Client: The target is a cyanobacterial protein of the TIGR03792 family: MVIEFLRIEVTAQYREQYLQLDREIWTTALAKCPGFISKEVLLNPNKPAEVILIIRWASREEWKSTSCQLLAEVEAQFALATGSIHHQIIESVEYQVIAQ

The starting nanobody, numbered sequentially along its chain, is: QVQLQESGGGLVQPGGSLRLSCAASGFTGGYDLLSWVRQAPGEGREWVSAIRVSNGNTYYADSVKGRFTIARDNVKNTLYLLMDSLKSDDTAVYYCARIPRRNSYGVTSPIWGQGTQVTVSS

Here is the predicted structure of the unmutated complex.
């Protein structure tokens, strides 16, 4: 199992709207991908302009084999929907999960 | 500042062909998808086609598969859409865009062109 970690900066005024669009567009699409396990959204109460996404994949191979057409279409749909909402990915990291 | 400029629109008969062009002045970083989007009168914008710069892979909406071809000229930094077998419901304003990748560091808002009109008259 691998974790895709994303830290996103988004204008605090529009964070709720951004998360609604992320759920409706990205979470819906990723849930159809082979190897998708779960997606969690983390909010730090002291950082109102920050969102963390935790995406769990069954394997790196399945994560990287996700249909390129699906991703391209969904990327374009999300860009259309978010319009002028300023957001930026400021951290994108892969973690391997090891048993403890 | 990056600017996108479309050209090549016009009036054609059903079954006709057009080639759209999008000149993109050099901008890099975070924007890996070049895309065509269209908007018919009274409708929302519809995704048409895309090419991923990093690997050259091409993608098409089902409504245009087999009729439209997306291509990129790396030397001229120009995106093309070859439209064949045009139908009346292809009538729309066509926009080119640079779309950020979902999980790329430094992703910002997409960059849109001004649009070019395509009219397929019966």
């Amino acid at each position: 199992m691998v974790i895709e970690f994303l830290r996103i900066e988004v204008t605090a005024q529009y964070r709720e709207q951004y998360l609604q669009l992320d759920r409706e567009i990205w979470t819906t699409a990723l849930a159809k991908c082979p190897g998708f396990i779960s997606k969690e959204v983390l909010l730090n109460p002291n950082k109102p302009a920050e969102v963390i996404l935790i995406i769990r994949w069954a394997s790196r191979e399945e994560w990287k084999s996700t249909s390129c057409q699906l991703l391209a279409e969904v990327e374009a749909q999300f860009a259309l929907a978010t319009g002028s909402i300023h957001h930026q990915i400021i951290e994108s990291v892969e973690y391997q999960v090891i048993a403890q | 500042q990056v600017q996108l400029q479309e050209s090549g629109g016009g009036l054609v008969q059903p079954g006709g062909s057009l080639r759209l062009s999008c000149a993109a002045s050099g901008f890099t970083g975070g924007y890996d998808l070049l895309s065509w989007v269209r908007q018919a009168p009274g409708e929302g914008r519809e995704w048409v086609s895309a090419i991923r710069v990093s690997n050259g892979n091409t993608y098409y909406a089902d409504s245009v598969k087999g009729r439209f071809t997306i291509a990129r000229d790396n030397v001229k930094n120009t995106l093309y859409l070859l439209m064949d077998s045009l139908k009346s419901d292809d009538t729309a304003v066509y926009y080119c865009a640079r779309i950020p990748r979902r999980n790329s560091y430094g992703v910002t808002s997409p960059i849109w062109g001004q649009g070019t009109q395509v009219t397929v008259s019966s």

Consultant: All structures and binding effects here are predicted from modelled interfaces, not measured.

Client: The binder's CDR3 residue Asn103 hydrogen-bonds to target Glu4, rests against Leu6 and bonds through its backbone to Ser92. Could Asn103Gln boost binding?

Consultant: No, it is predicted to reduce binding. Glutamine keeps the Glu4 bond but loses Leu6 and Ser92, and binder Arg102 loses its backbone bond to target Glu75. The extra methylene probably displaces the loop.

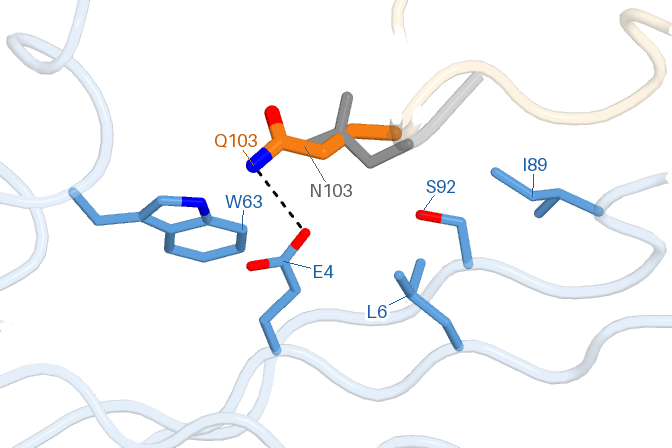
Asn103Gln near target Glu4, Leu6 and Ser92, with the old side chain gray, the new one orange and target residues blue. In every panel, a dashed line is a polar contact in that particular model; the text follows the consensus of the predictions, so the two can differ.

Client: In CDR2, Tyr59 lies against the target's helical Cys68, Gln69 and Ala72. Does Tyr59Asp favour or disfavour binding?

Consultant: It strongly disfavours predicted binding, and no reliable pose emerges. A short, charged side chain probably cannot replace the ring's broad packing surface.

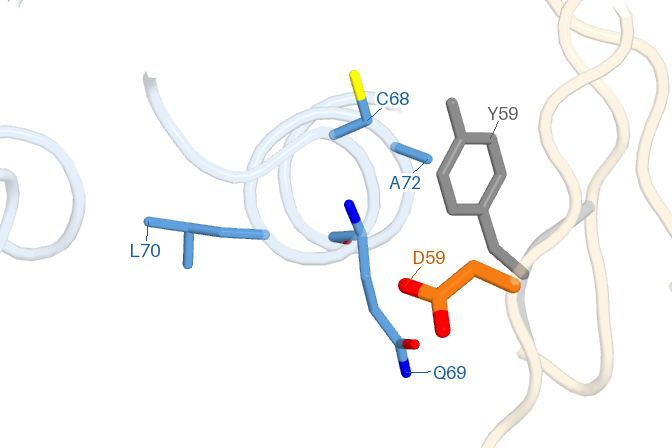
Tyr59Asp laid onto the baseline pose, beside target Cys68, Gln69 and Ala72.

Client: CDR3's Pro100 only grazes target Glu75. Would Pro100Arg mature affinity?

Consultant: No, predicted affinity erodes sharply, with no convincing placement for the binder. That faint contact doesn't explain it; proline's rigidity may shape the loop.

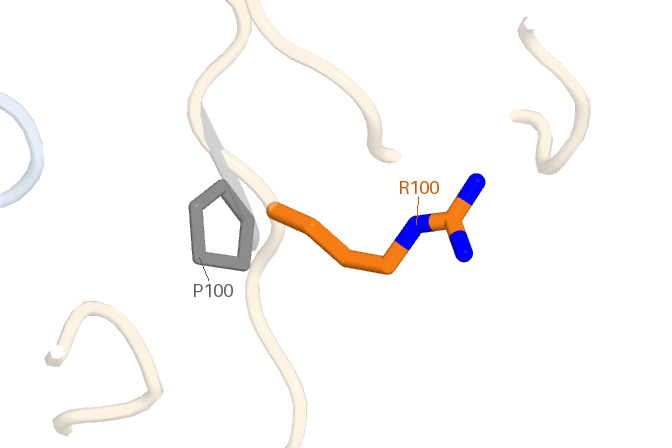
Pro100Arg laid onto the baseline pose, with no target residue close enough to draw.

Client: CDR3's Arg102 forms a salt bridge with target Glu4, leans on Trp26 and Leu30, and has that backbone bond to Glu75. Could Arg102Leu strengthen binding?

Consultant: No, modelled binding falls steeply and the pose becomes uncertain. Leucine offers hydrophobic surface, but presumably lacks the necessary reach and positive charge.

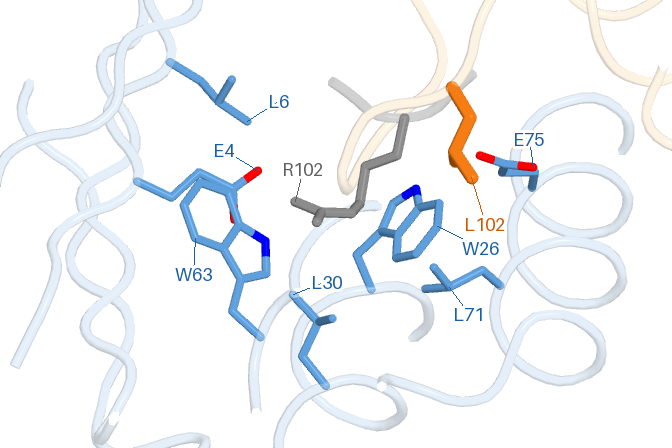
Arg102Leu laid onto the baseline pose, among target Glu4, Trp26, Leu30 and Glu75.

Client: Back to binder Tyr59, over target Cys68, Gln69 and Ala72. Does Tyr59Ser help or hinder?

Consultant: It greatly hinders predicted binding, leaving no dependable pose. Serine is uncharged, so losing the ring looks like the problem it shares with aspartate.

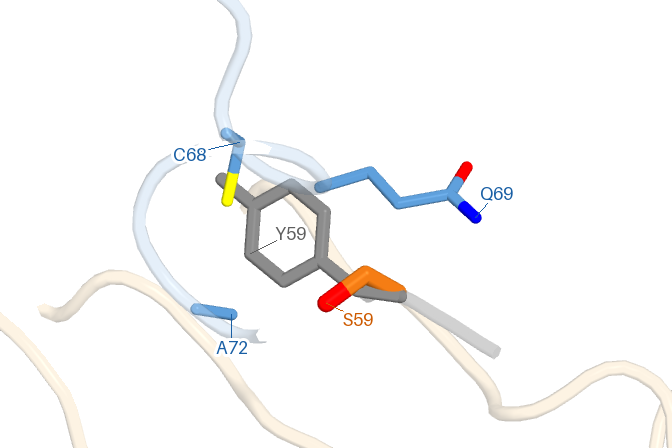
Tyr59Ser beside target Cys68, Gln69 and Ala72.

Client: CDR3's Ser104 just brushes target Ile89. Is Ser104Met an affinity-maturing swap?

Consultant: No, computed affinity stays about flat, so serine remains. Methionine also only brushes Ile89, apparently adding little useful packing.

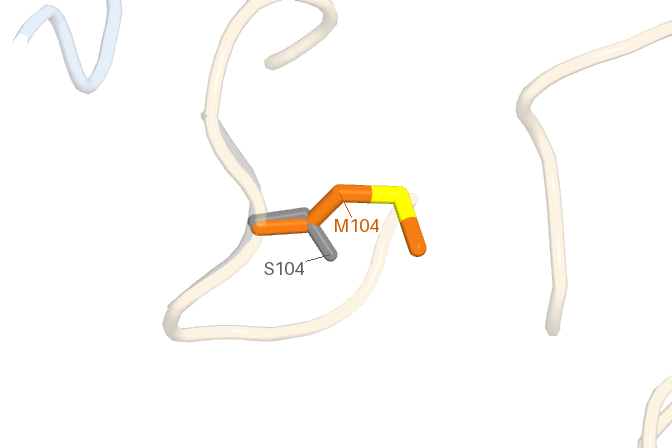
Ser104Met, with no target residue near enough to show.

Client: Binder Asn103 contacts target Glu4, Leu6 and Ser92. Could Asn103Asp boost binding?

Consultant: No, binding is expected to stay level, and the baseline stands. Aspartate keeps the Ser92 bond but loses the Leu6 packing and puts a negative charge near Glu4. Given glutamine's result, length may matter more here than charge.

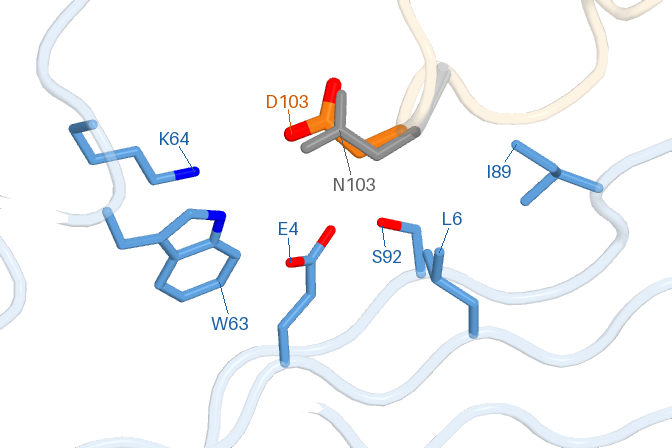
Asn103Asp near target Glu4, Leu6 and Ser92.

Client: CDR3's Gly106 hydrogen-bonds backbone to backbone with Ile89 on a target strand. Does Gly106Leu favour binding?

Consultant: It disfavours predicted binding. Leucine finds no lasting contact. Binder Leu33 gains packing on target Glu75, but binder Arg102 loses its bond there, and binder Asn103 loses target Leu6 and Ser92. Glycine probably permits a loop shape that leucine disturbs.

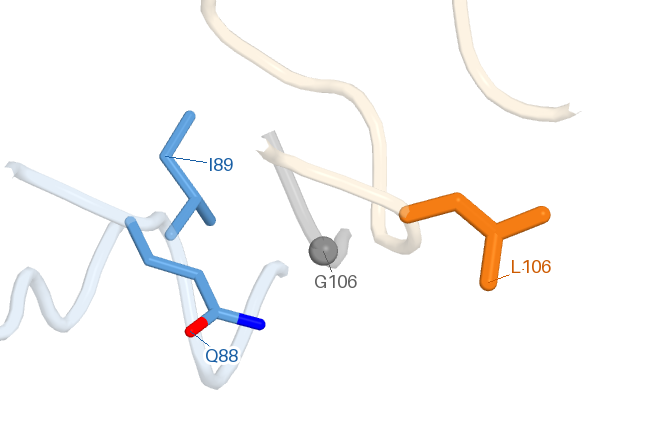
Gly106Leu beside target Gln88 and Ile89.

Client: CDR1's Leu33 sits against target Ala72. Would Leu33Ile mature affinity?

Consultant: No, predicted affinity drops heavily, and no trustworthy pose results. One contact hardly explains that, though branching nearer the backbone may fit poorly.

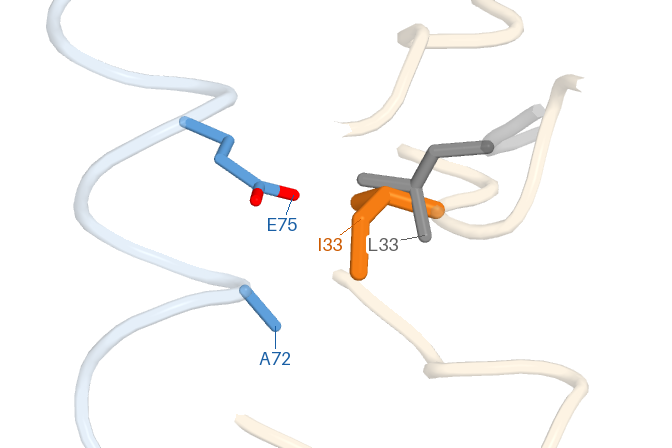
Leu33Ile near target Ala72 and Glu75.

Client: CDR3's Val107 skims target His87, Gln88 and Ile89. Could Val107Leu improve binding?

Consultant: No, modelled binding is roughly unchanged, so valine stays. Leucine skims only Ile89, while binder Thr108 gains packing and a backbone hydrogen bond with target His87, without evident net benefit.

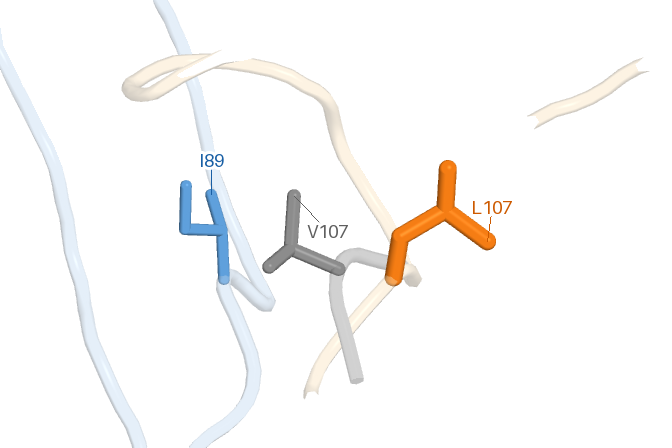
Val107Leu beside target Ile89.

Client: Binder Arg102 pairs with target Glu4 and contacts Trp26, Leu30 and Glu75. Does Arg102Glu favour or disfavour binding?

Consultant: It strongly disfavours computed binding, with no credible pose. Reversing the charge probably turns attraction into repulsion near those two glutamates.

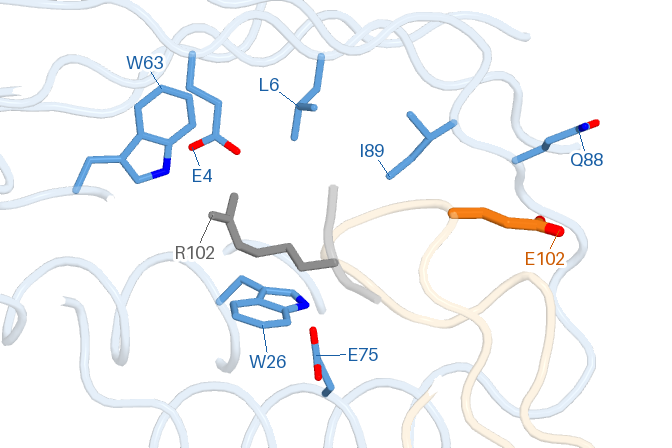
Arg102Glu laid onto the baseline pose, among target Glu4, Trp26 and Glu75.

Client: Binder Ser104 has only its faint contact with target Ile89. Would Ser104Phe mature affinity?

Consultant: Yes, predicted affinity improves, and this becomes the baseline. Phenylalanine still scarcely reaches Ile89, so its contacts don't explain the gain. The ring may help settle the loop.

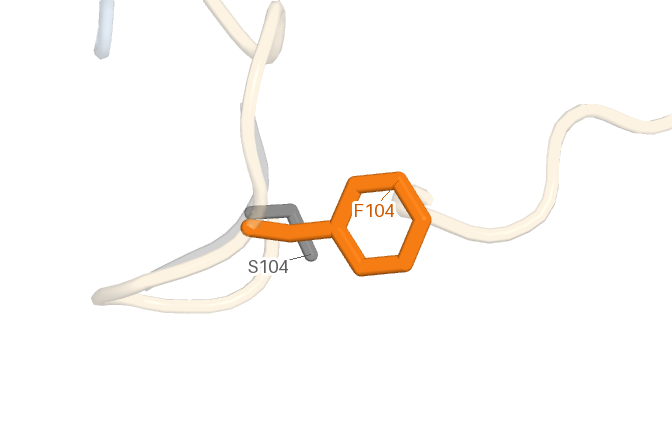
Ser104Phe, with no target residue within drawing range.

Client: In this baseline, CDR3's Thr108 hydrogen-bonds to the backbone of target His87 and rests on Gln88. Could Thr108Ala boost binding?

Consultant: Yes, it is predicted to, and Ala108 joins Phe104 in the baseline. Alanine gives up the hydrogen bond but keeps the Gln88 packing. A smaller side chain may let the loop lie more comfortably along the strand.

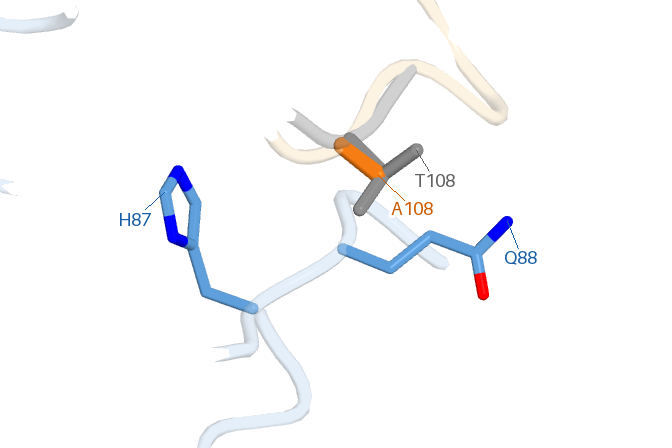
Thr108Ala beside target His87 and Gln88.

Client: CDR3's Ile99 presses against the target's helical Glu75 and Ala79. Does Ile99Leu help or hinder?

Consultant: It severely hinders modelled binding, leaving the pose unresolved. The two residues are isomers, so side-chain shape probably matters beyond hydrophobicity.

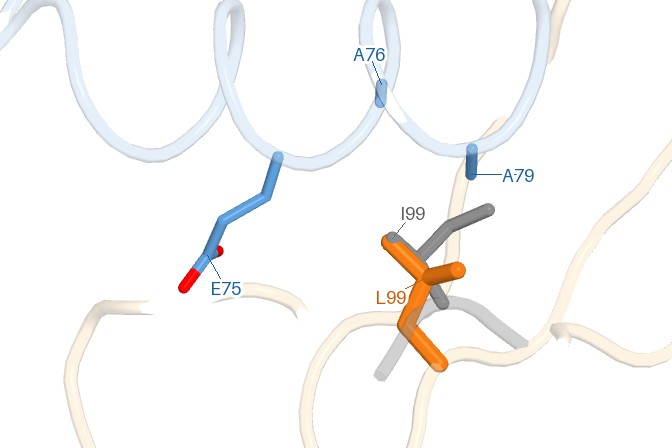
Ile99Leu near target Glu75, Ala76 and Ala79.

Client: Binder Phe104 lightly touches target Ile89. Would Phe104Thr count as affinity maturation?

Consultant: No, expected affinity erodes sharply. Threonine touches Ile89 lightly too, but binder Val107 loses its backbone bond and packing with that target residue. This suggests position 104 acts through the loop's conformation.

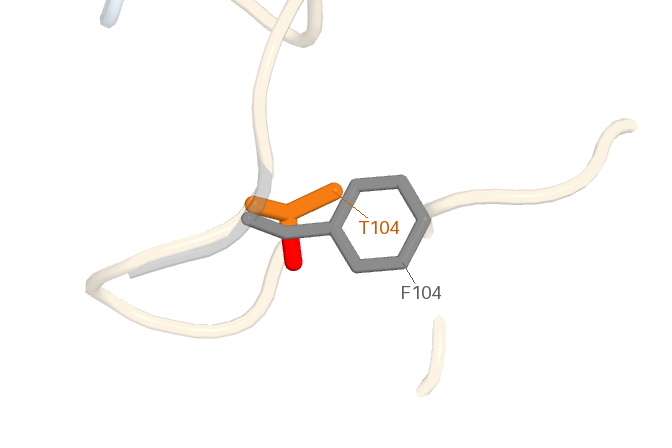
Phe104Thr, with no target residue close enough to appear.

Client: Binder Tyr59 still covers target Cys68, Gln69 and Ala72. Could Tyr59Ser boost binding on the current baseline?

Consultant: No, as in the earlier round, predicted binding falls steeply and no clear pose forms. The CDR3 swaps apparently cannot compensate for the missing ring.

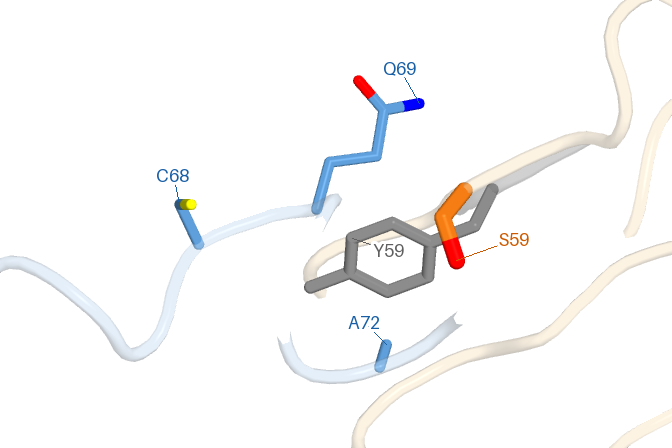
Tyr59Ser in this round, beside target Cys68, Gln69 and Ala72.

Client: CDR3's Tyr105 lies against target Ile90. Does Tyr105Ser favour or disfavour binding?

Consultant: It strongly disfavours predicted binding. Serine makes only glancing contacts along target Ile89 to Ser92, and is probably too small and polar to cover Ile90.

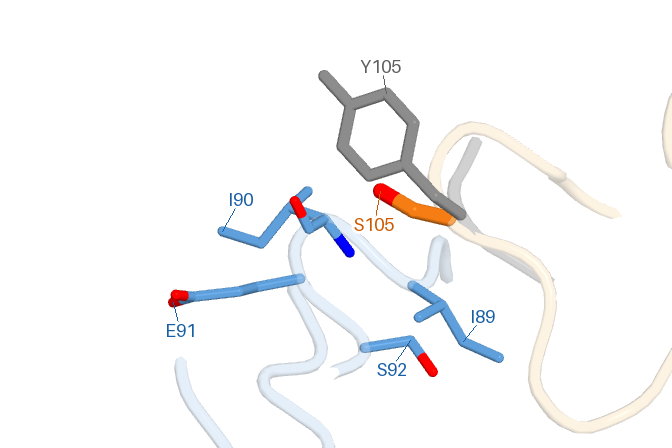
Tyr105Ser beside target Ile89, Ile90, Glu91 and Ser92.

Client: Binder Val107 now nestles against target Ile89, and their backbones share a hydrogen bond. Would Val107Asn mature affinity?

Consultant: No, it erodes computed affinity. Asparagine loses both contacts and merely grazes target His87 and Gln88. Binder Ala108 gains backbone bonds and packing with His87, but binder Gly106 loses its bond to Gln88. Since leucine is tolerated on the earlier baseline, this position probably prefers a hydrophobic side chain.

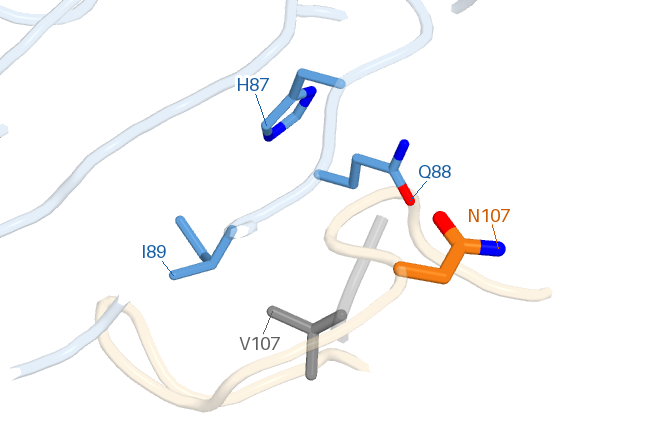
Val107Asn near target His87, Gln88 and Ile89.

Client: Which design comes out best overall?

Consultant: Ser104Phe/Thr108Ala, predicted to bind far better than the start, with moderate confidence in its modelled interface: QVQLQESGGGLVQPGGSLRLSCAASGFTGGYDLLSWVRQAPGEGREWVSAIRVSNGNTYYADSVKGRFTIARDNVKNTLYLLMDSLKSDDTAVYYCARIPRRNFYGVASPIWGQGTQVTVSS

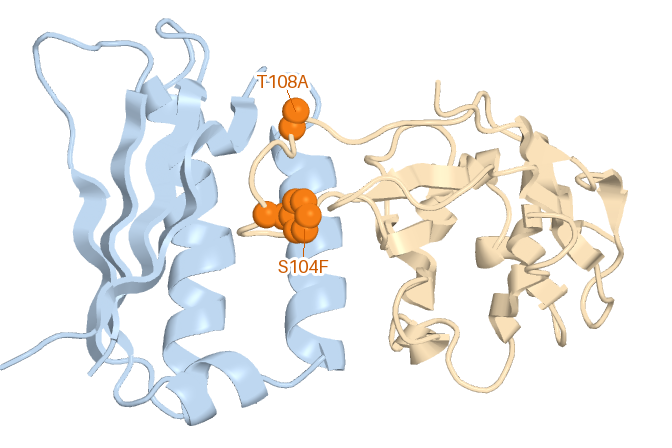
The final complex, with the target pale blue, the binder pale orange and the side chains changed by Ser104Phe/Thr108Ala as orange spheres.

Client: What does this target want from a binder?

Consultant: Against its helical surface, the predictions favour closely fitted aromatic and aliphatic side chains: binder Tyr59 over target Cys68, Gln69 and Ala72, Leu33 on Ala72, and Ile99 on Glu75 and Ala79. Binder Val37, Trp47, Pro110 and Trp112 add packing, and binder Arg52 forms a salt bridge with target Glu75, though no round tests these.

At the strands, they favour positively charged binder Arg102 and a short polar residue at 103 beside target Glu4. Binder Tyr105 covers target Ile90, while binder Gly106 and hydrophobic Val107 pair with the backbone of target Ile89. Of the residues tried in the binder, phenylalanine does best at 104 and small alanine at 108.

They argue against replacing the binder's aromatics at 59, 104 or 105 with small polar residues, removing Arg102's positive charge, lengthening 103, or putting bulk in place of Pro100 or Gly106. Even exchanging leucine and isoleucine at 33 or 99 carries a large predicted cost.